# Substitutions in a nanobody against the helicase DnaB

The starting design was a 117-residue nanobody (VHH) that found no well-defined position on its target, a sequence from the Cyanobacteriota helicase DnaB that may be a single domain. Nothing was measured experimentally: all structures and binding effects here were computational predictions.

Target: MQKRFGVHGPQPRLAQLLTEGLDQLEPLRSHTLTRLEELRPVILSESLRRRVNPMLVAAVLFDEMQHAKPGESHPIAAHSGLFSTLGPAQLGLGEMVHQGLLPADATPEQLEAARDALLDPEQNVTLLVGKFERLQKELELTTPLPPIASRSPHEAKALATLAYLHNGKLDYPARVLRYMQDPELHALLYGNRRKQLPPLI

Starting design: EVQLVESGGGLVQPGGSLRLSCAASGGSTILLKIGWFRQAPGKEREFVAAIDWIKRTTAYADSVKGRFTISADNSKNTAYLQMNSLKPEDTAVYYCAKFKGSTPTDWGQGTLVTVSS

The predicted pose of the binder on its target:
């Protein structure tokens, strides 16, 4: 059963069927899932700390990385000004201003440092979580936190609103909510809780 | 190139308070992660406190928790260390440092804090 309102956690058989029948671009999907698994620790730790839904964060990252333009993450192309958004979550300098990390009248040197922060995958994910925390507070939205599945259209609307405000495209919320119901994405975050190796220094 | 300048050190009696400042100037002045270290005579430099602006978190050495508070004001490109309930063992040269990841990369010249009767 697919929930049109973005139910989270272990999903019914219908959500599994939809995921298994969806686009199987295996090399790109596999590559994206590998990159997302590398980011799993920061996704979980920052989302928990800031009370943001980790499946929303993962789904947004998955979609942005699947649709990334060639060269967007290359430092030379990123500093050329060809792209208005940067890094795995496709964040702009305006978000750093909204979070109080960059002045509105930043110098060229401050802009370079800000672009470097956006290109760092872990800092980029941290900023994405910070964006959703900020928007949740500003709009007084309450979203479900795993393992609790969404039980209301209000919670699904809150998730869709956050997705819309990230990208601004009308089809984006539905796509993100579909990814949030993807059993493989869910299993990547929650299906195996084995001990992680210490981070490399 | 960033330059870090500490100030606010001095002589203070046990139980007293001081507020250290670390002003950043020069090229890149976004203080994303900055911290304080100290070095007592004849000892190695040790970590005191750090603040991470992106994560909005702070960290403290066990020896100063509850007595010292780190803060920062990005509009002034300045970090602060409020030191309360000072003890003689807090006597040291205090340095601020800018971090890249977990590694301090740019250091100030230091400011002396002496806690003595």
């Amino acid at each position: 059963m697919q929930k049109r309102f973005g139910v989270h956690g272990p999903q019914p058989r219908l959500a599994q069927l939809l995921t298994e029948g969806l686009d199987q671009l295996e090399p790109l999907r596999s590559h994206t899932l590998t990159r997302l698994e590398e980011l799993r620790p920061v996704i979980l730790s920052e989302s928990l700390r800031r009370r943001v839904n980790p499946m929303l964060v993962a789904a947004v990252l998955f979609d942005e990385m699947q649709h990334a333009k060639p060269g967007e993450s290359h430092p030379i192309a990123a500093h050329s000004g060809l792209f208005s958004t940067l890094g795995p979550a496709q964040l702009g300098l305006g978000e750093m201003v909204h979070q109080g990390l960059l002045p509105a009248d930043a110098t060229p040197e401050q802009l370079e440092a800000a672009r470097d922060a956006l290109l760092d995958p872990e800092q980029n994910v941290t900023l994405l979580v910070g964006k959703f925390e900020r928007l949740q507070k500003e709009l007084e939205l309450t979203t479900p936190l795993p393992p609790i599945a969404s039980r209301s259209p209000h919670e699904a609307k809150a998730l869709a609103t956050l997705a819309y405000l990230h990208n601004g495209k009308l089809d984006y919320p539905a796509r993100v909510l579909r990814y949030m119901q993807d059993p493989e994405l869910h299993a990547l975050l929650y299906g195996n809780r084995r001990k992680q190796l210490p981070p490399l220094i | 190139e960033v330059q870090l300048v500490e100030s606010g050190g001095g002589l203070v009696q046990p139980g007293g308070s001081l507020r250290l400042s670390c002003a950043a100037s020069g090229g890149s002045t976004i203080l994303l992660k900055i911290g304080w270290f100290r070095q007592a005579p004849g000892k190695e430099r040790e970590f005191v406190a750090a603040i991470d602006w992106i994560k909005r978190t702070t960290a403290y050495a066990d020896s100063v928790k509850g007595r010292f508070t780190i803060s920062a004001d990005n509009s002034k490109n300045t970090a602060y260390l409020q030191m309360n309930s000072l003890k003689p063992e807090d006597t040291a040269v205090y340095y601020c440092a800018k971090f890249k990841g977990s590694t301090p990369t740019d250091w100030g010249q230091g400011t002396l804090v002496t806690v003595s009767s």

Numbering runs sequentially along each chain, without an antibody scheme. All substitutions were in the nanobody.

## 1. Ile54 to Val, Lys55 to Gln

When these CDR2 substitutions were introduced, the predicted complex was weaker. They shortened a hydrophobic side chain and removed a positive charge, but neither design docked convincingly, so contacts offered no explanation. The start remained the working design.

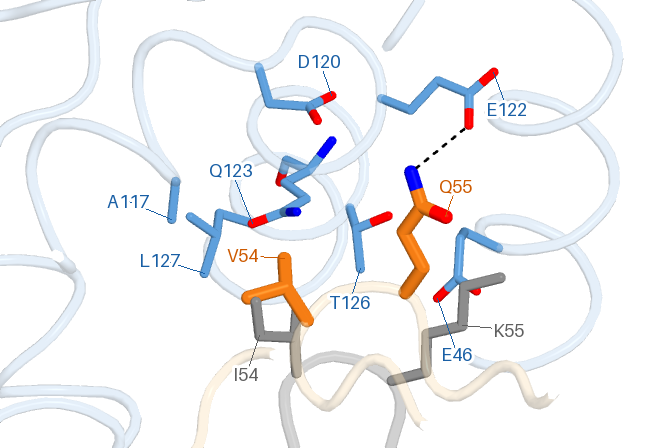
Ile54 to Val and Lys55 to Gln with target Glu46, Gln123, Thr126 and Leu127; old side chains are gray, new ones orange and target residues blue. These views use one predicted model apiece and draw its polar contacts as dashes; the text follows the consensus of the predictions, so the two can differ.

## 2. Ser28 to Asp, Leu32 to Ala

With these CDR1 substitutions in place, predicted binding was about the same as for the working design. Asp28 rested against target Ala113, while Ala32 found no consistent partner. Neither was kept.

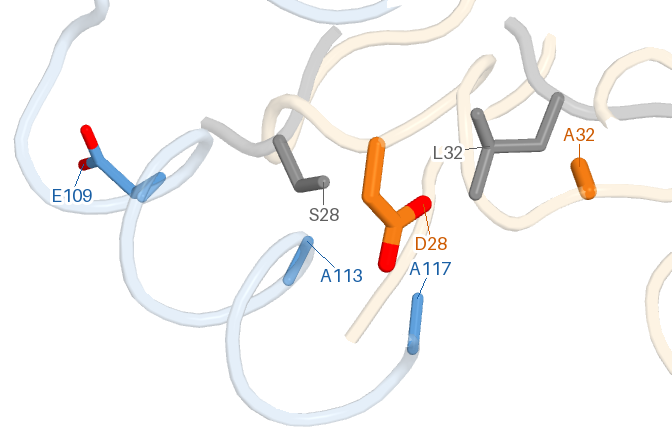
Ser28 to Asp and Leu32 to Ala with target Glu109, Ala113 and Ala117.

## 3. Gly27 to Arg, Ile30 to Leu

As for this CDR1 pair, the nanobody ended up binding far better in the model. Where the pose had been uncertain, Arg27 now formed a salt bridge with target Glu112, and Leu30 lay against target Gln110 and Ala114. A charge pair beside a nonpolar contact plausibly anchored the loop, though the contributions could not be separated. This became the working design.

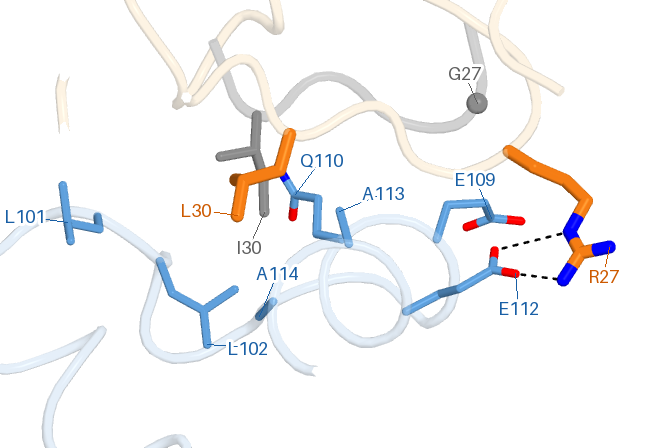
Gly27 to Arg and Ile30 to Leu with target Gln110, Glu112 and Ala114.

## 4. Ser28 to Thr, Lys55 to Arg

What these substitutions did, basically, was leave predicted binding as it was. Position 28 only grazed the target either way. Lys55 had rested on target Glu46 and Thr126; Arg55 made a salt bridge with Glu46 but came close to the target's like-charged Arg49. Elsewhere, the Arg27 salt bridge was lost. Gains and losses may have cancelled, and the candidate was dropped.

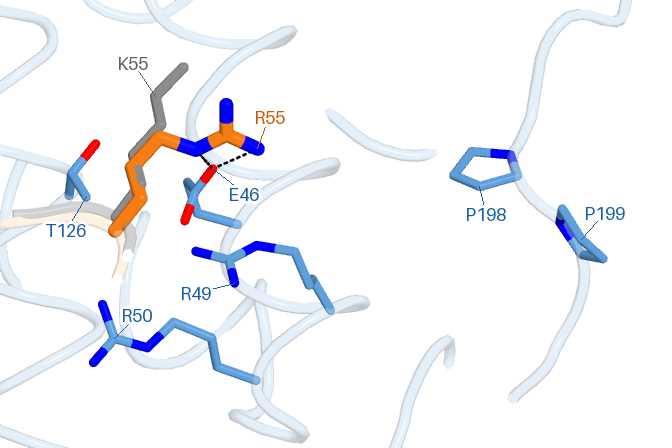
Lys55 to Arg with target Glu46, Arg49 and Thr126.

## 5. Thr29 to Ala, Ala50 to Ser

This pair was expected to leave the complex essentially unchanged. In CDR1, Ala29 brushed target Glu109 and Gln110 as Thr29 had. In CDR2, Ser50 gave up the contact Ala50 had made with target Ile201. Both side chains seemed peripheral, and the working design stayed.

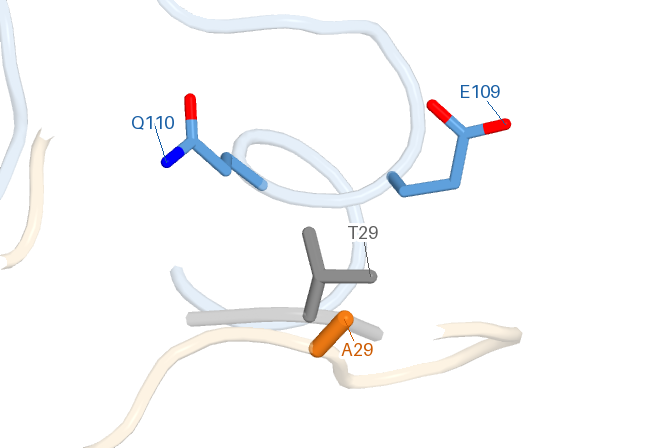
Thr29 to Ala with target Glu109 and Gln110.

## 6. Trp53 to Ser

This CDR2 substitution yielded a tighter predicted binder. Both residues merely skimmed target Leu101, so the large ring had offered little packing. Removing it may have let the loops settle differently: Arg27 traded target Glu112 for Glu109, and Leu32 lost target Met96. The contacts did not clearly explain the gain, but Ser53 was carried forward.

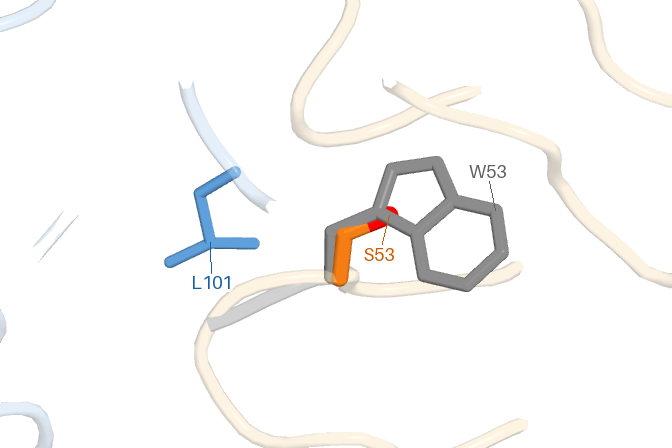
Trp53 to Ser with target Leu101.

## 7. Leu32 to Asp, Ile54 to Asn

When these were introduced, the predicted complex was far weaker, with no reliable pose. Leu32 had covered target Leu101, and Ile54 had fitted against target Gln123, Thr126 and Leu127. Burying a carboxylate or an amide against leucines probably cost too much, though either could have been responsible. Both were discarded.

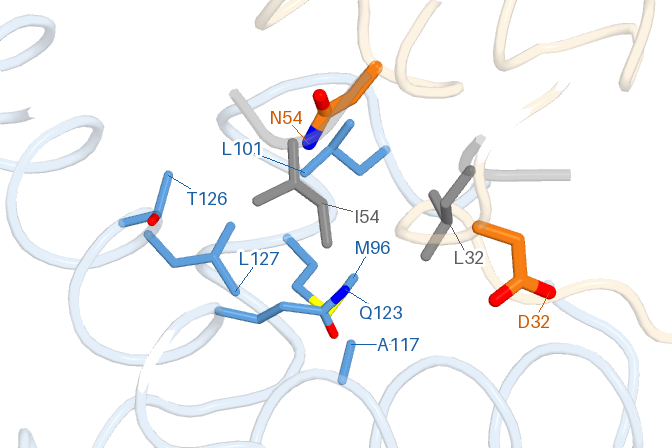
Leu32 to Asp and Ile54 to Asn, overlaid on the earlier pose, with target Leu101, Gln123, Thr126 and Leu127.

## 8. Leu32 to Met, Lys55 to Leu

With these in place, predicted binding was far weaker than for the working design, which was retained. The pose became uncertain. Leu55 removed the positive charge beside target Glu46, while the longer, more flexible Met32 may have fitted target Leu101 less well than leucine had.

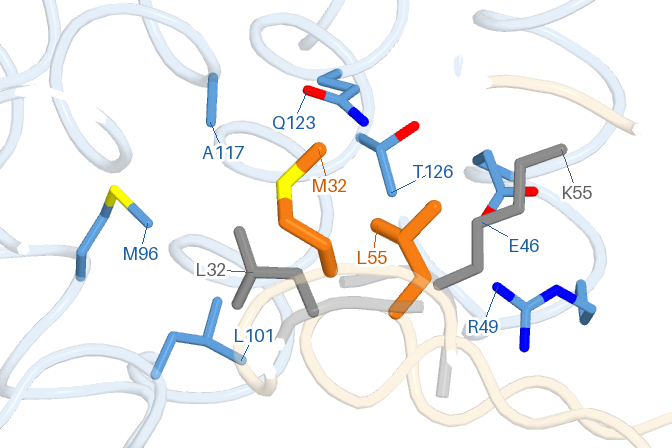
Leu32 to Met and Lys55 to Leu, overlaid on the earlier pose, with target Glu46, Leu101 and Thr126.

## 9. Leu30 to Ile, Ser53 to His

As for this pair, the nanobody ended up binding worse in the model. Ile30 kept leucine's contacts with target Gln110, Ala113 and Ala114 but lost Leu102. His53, like serine, hardly reached target Leu101. Renewed bulk at 53 would fit the tryptophan result, but its effect was not isolated. Neither was adopted.

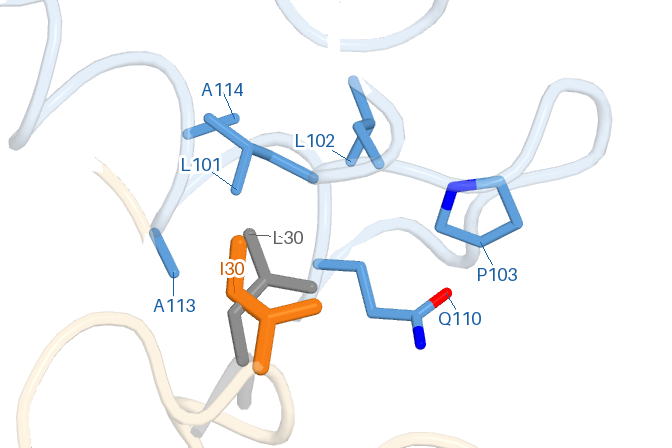
Leu30 to Ile with target Leu102, Gln110, Ala113 and Ala114.

## 10. Arg27 to Thr, Arg56 to Tyr

What these substitutions did was sharply reduce predicted binding, leaving no dependable pose. Arg27 had paired with target Glu109. Arg56, in CDR2, had hydrogen-bonded to the backbone of target Gln99, despite lying near the target's Arg50. Losing these interactions apparently outweighed any relief of repulsion, so both arginines stayed.

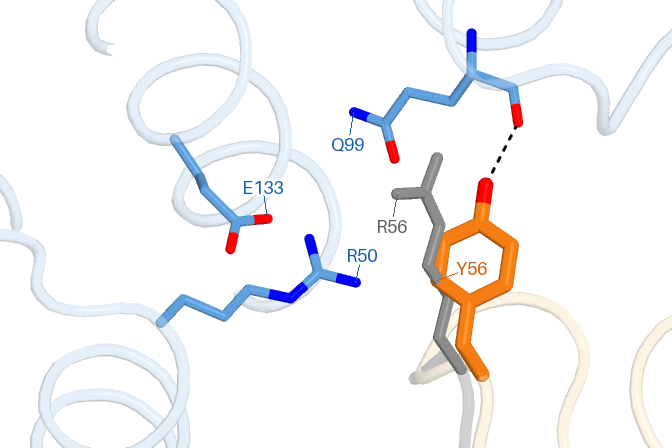
Arg56 to Tyr with target Arg50, Gln99 and Glu133.

## 11. Lys55 to Asp

This single substitution was expected to weaken the complex greatly. Asp55 kept the backbone hydrogen bond to target Arg49 but lost lysine's packing on target Glu46 and Thr126. Arg56 also left target Gln99 for a salt bridge with Glu133. A short acidic side chain likely suited neither the distance to Glu46 nor its charge. Lys55 was kept.

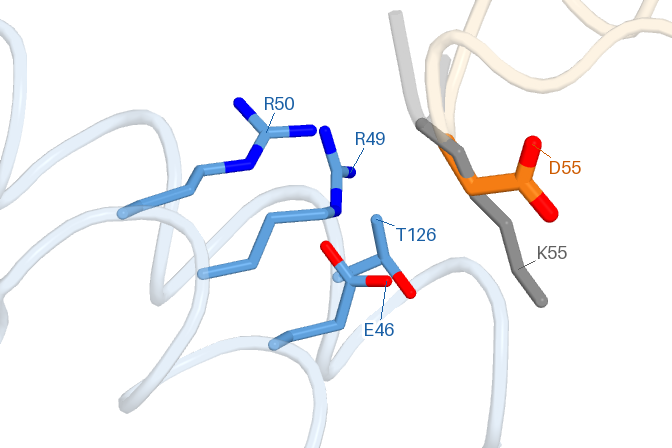
Lys55 to Asp with target Glu46, Arg49 and Thr126.

## 12. Leu30 to Tyr, Leu32 to Tyr

These two tyrosines yielded a looser predicted binder. Tyr32 gained contacts, reaching target Met96, Ala117 and the Leu101 backbone. Tyr30, however, left leucine's site around target Ala113 and Ala114 and lay on Gln123. The rings may have been too large for the earlier arrangement, and the candidate was set aside.

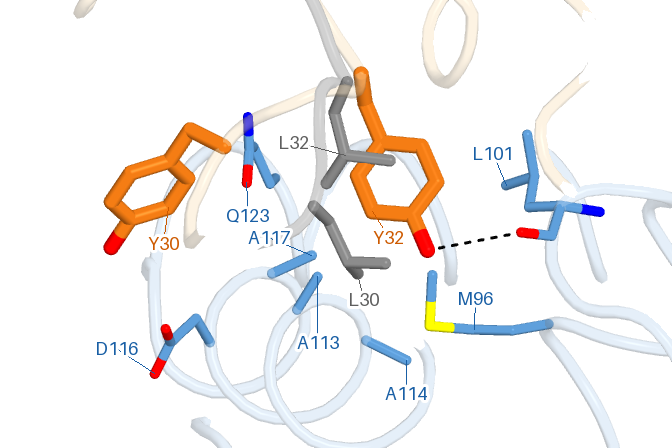
Leu30 to Tyr and Leu32 to Tyr, the old binder overlaid on the new pose, with target Met96, Leu101, Ala113 and Gln123.

## 13. Arg27 to Lys

When Lys27 was introduced, the predicted complex was about as tight as before. The salt bridge to target Glu109 gave way to packing and a backbone hydrogen bond with target Thr107. That particular bridge therefore seemed dispensable, at least with a long basic side chain present. The working design kept Arg27.

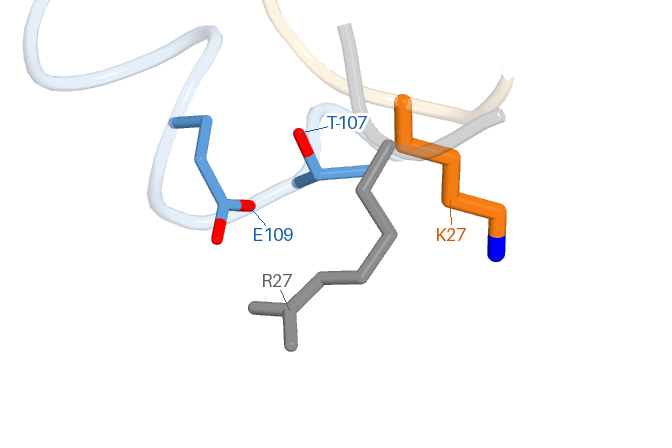
Arg27 to Lys with target Thr107 and Glu109.

## 14. Arg27 to Gly, Leu30 to Ser

With these in place, predicted binding was far weaker than for the working design. Gly27 made no lasting contact, and Ser30 replaced leucine's packing with a hydrogen bond to the backbone of target Leu101. This was presumably poor compensation for losing both a charge pair and a hydrophobic anchor. Neither was kept.

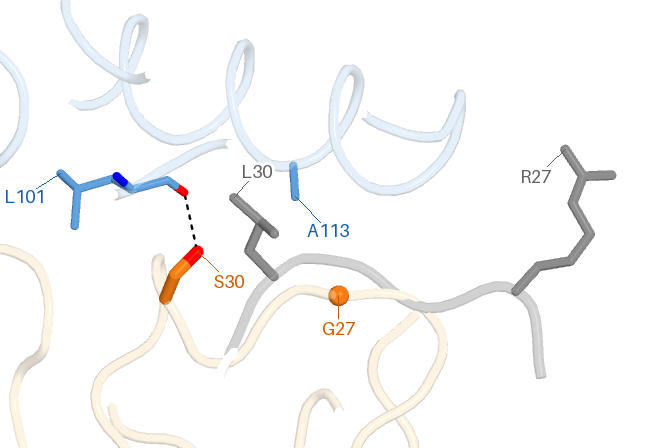
Arg27 to Gly and Leu30 to Ser, the old binder overlaid on the new pose, with target Leu101 and Ala113.

## 15. Leu30 to Ile, Ile54 to Thr

As for this pair, the nanobody ended up binding better in the model. Ile30 again lost target Leu102. Thr54 preserved isoleucine's packing on target Thr126 and Leu127, reached Leu101, and added hydrogen bonds to Gln123 and, through its backbone, Arg50. Arg27 now paired with target Asp105, while Arg56 lost its bond to target Gln99.

Threonine is branched like isoleucine but carries a hydroxyl, which plausibly suited this partly polar site. Since Ile30 also appeared in the weaker candidate 9, Thr54 was the likelier contributor, though it was never tried alone. Both entered the working design.

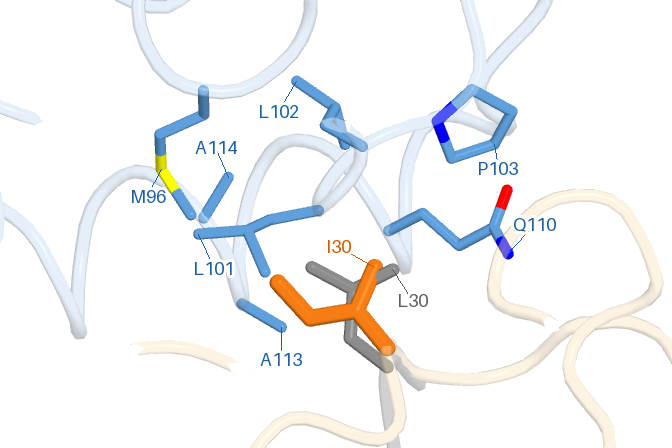
Leu30 to Ile with target Leu102, Gln110, Ala113 and Ala114.

## 16. Leu32 to Met, Thr54 to Glu

What these did was greatly reduce predicted binding, and the pose was no longer trustworthy. Leu32 had rested on target Met96 and Leu101. Glu54 put a longer, charged group where threonine had fitted against target Leu101 and Leu127. Met32 was also in candidate 8, so it could have contributed both times. Both were dropped.

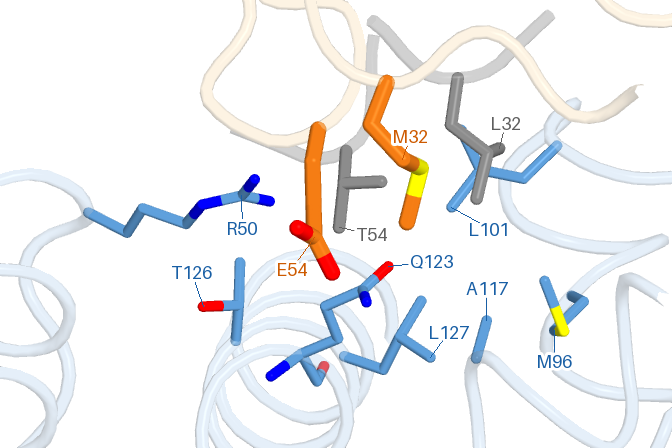
Leu32 to Met and Thr54 to Glu with target Met96, Leu101, Gln123 and Leu127.

## 17. Arg27 to Tyr, Arg56 to Tyr

This pair was expected to weaken the complex greatly, and it gave no convincing pose. Tyrosine could not reproduce the Arg27 salt bridge with target Asp105, part of a network including Thr107 and Gln110. Arg56 had shown only an unfavorable approach to target Arg50, making position 27 the likelier cause, although Tyr56 also featured in candidate 10. The working design stood.

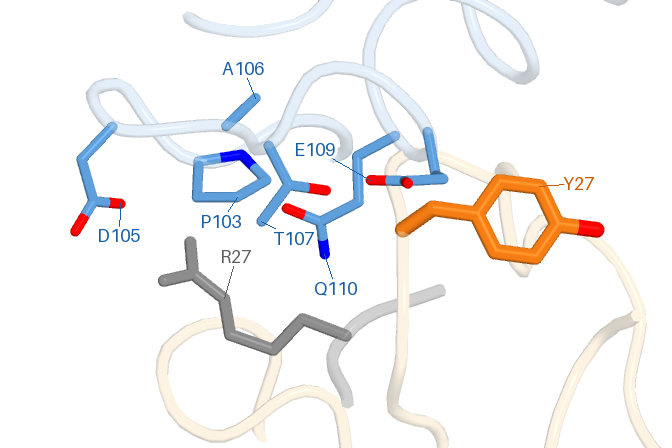
Arg27 to Tyr, overlaid on the earlier pose, with target Asp105, Thr107 and Gln110.

## What this target wants from a binder

The best design was candidate 15: EVQLVESGGGLVQPGGSLRLSCAASGRSTILLKIGWFRQAPGKEREFVAAIDSTKRTTAYADSVKGRFTISADNSKNTAYLQMNSLKPEDTAVYYCAKFKGSTPTDWGQGTLVTVSS

It differed from the start by Gly27 to Arg, Trp53 to Ser and Ile54 to Thr, with position 30 back at isoleucine. Its predicted binding was far better, although confidence in the interface was only moderate.

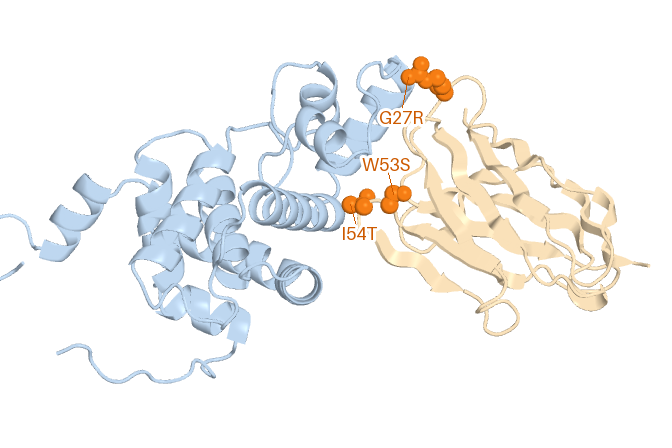
The whole final complex, with the target pale blue, the nanobody pale orange and side chains that differ from the start as orange spheres.

In CDR1, the predictions favored a long basic residue at 27, near the target's Asp105 loop and the acidic start of the next helix. They favored leucine or isoleucine at 30, against that helix's Gln110, Ala113 and Ala114, and leucine at 32, over target Met96 and Leu101.

In CDR2, they favored a small residue at 53, threonine at 54 between the target's leucines and Gln123, and lysine or arginine at 55 facing target Glu46. Arg56 was worth retaining, though its role was unresolved.

The clearest thing to avoid was aspartate at 55. Paired substitutions also argued, less directly, against acids at 32 or 54, methionine at 32, serine or tyrosine at 30, and losing the positive charge at 27.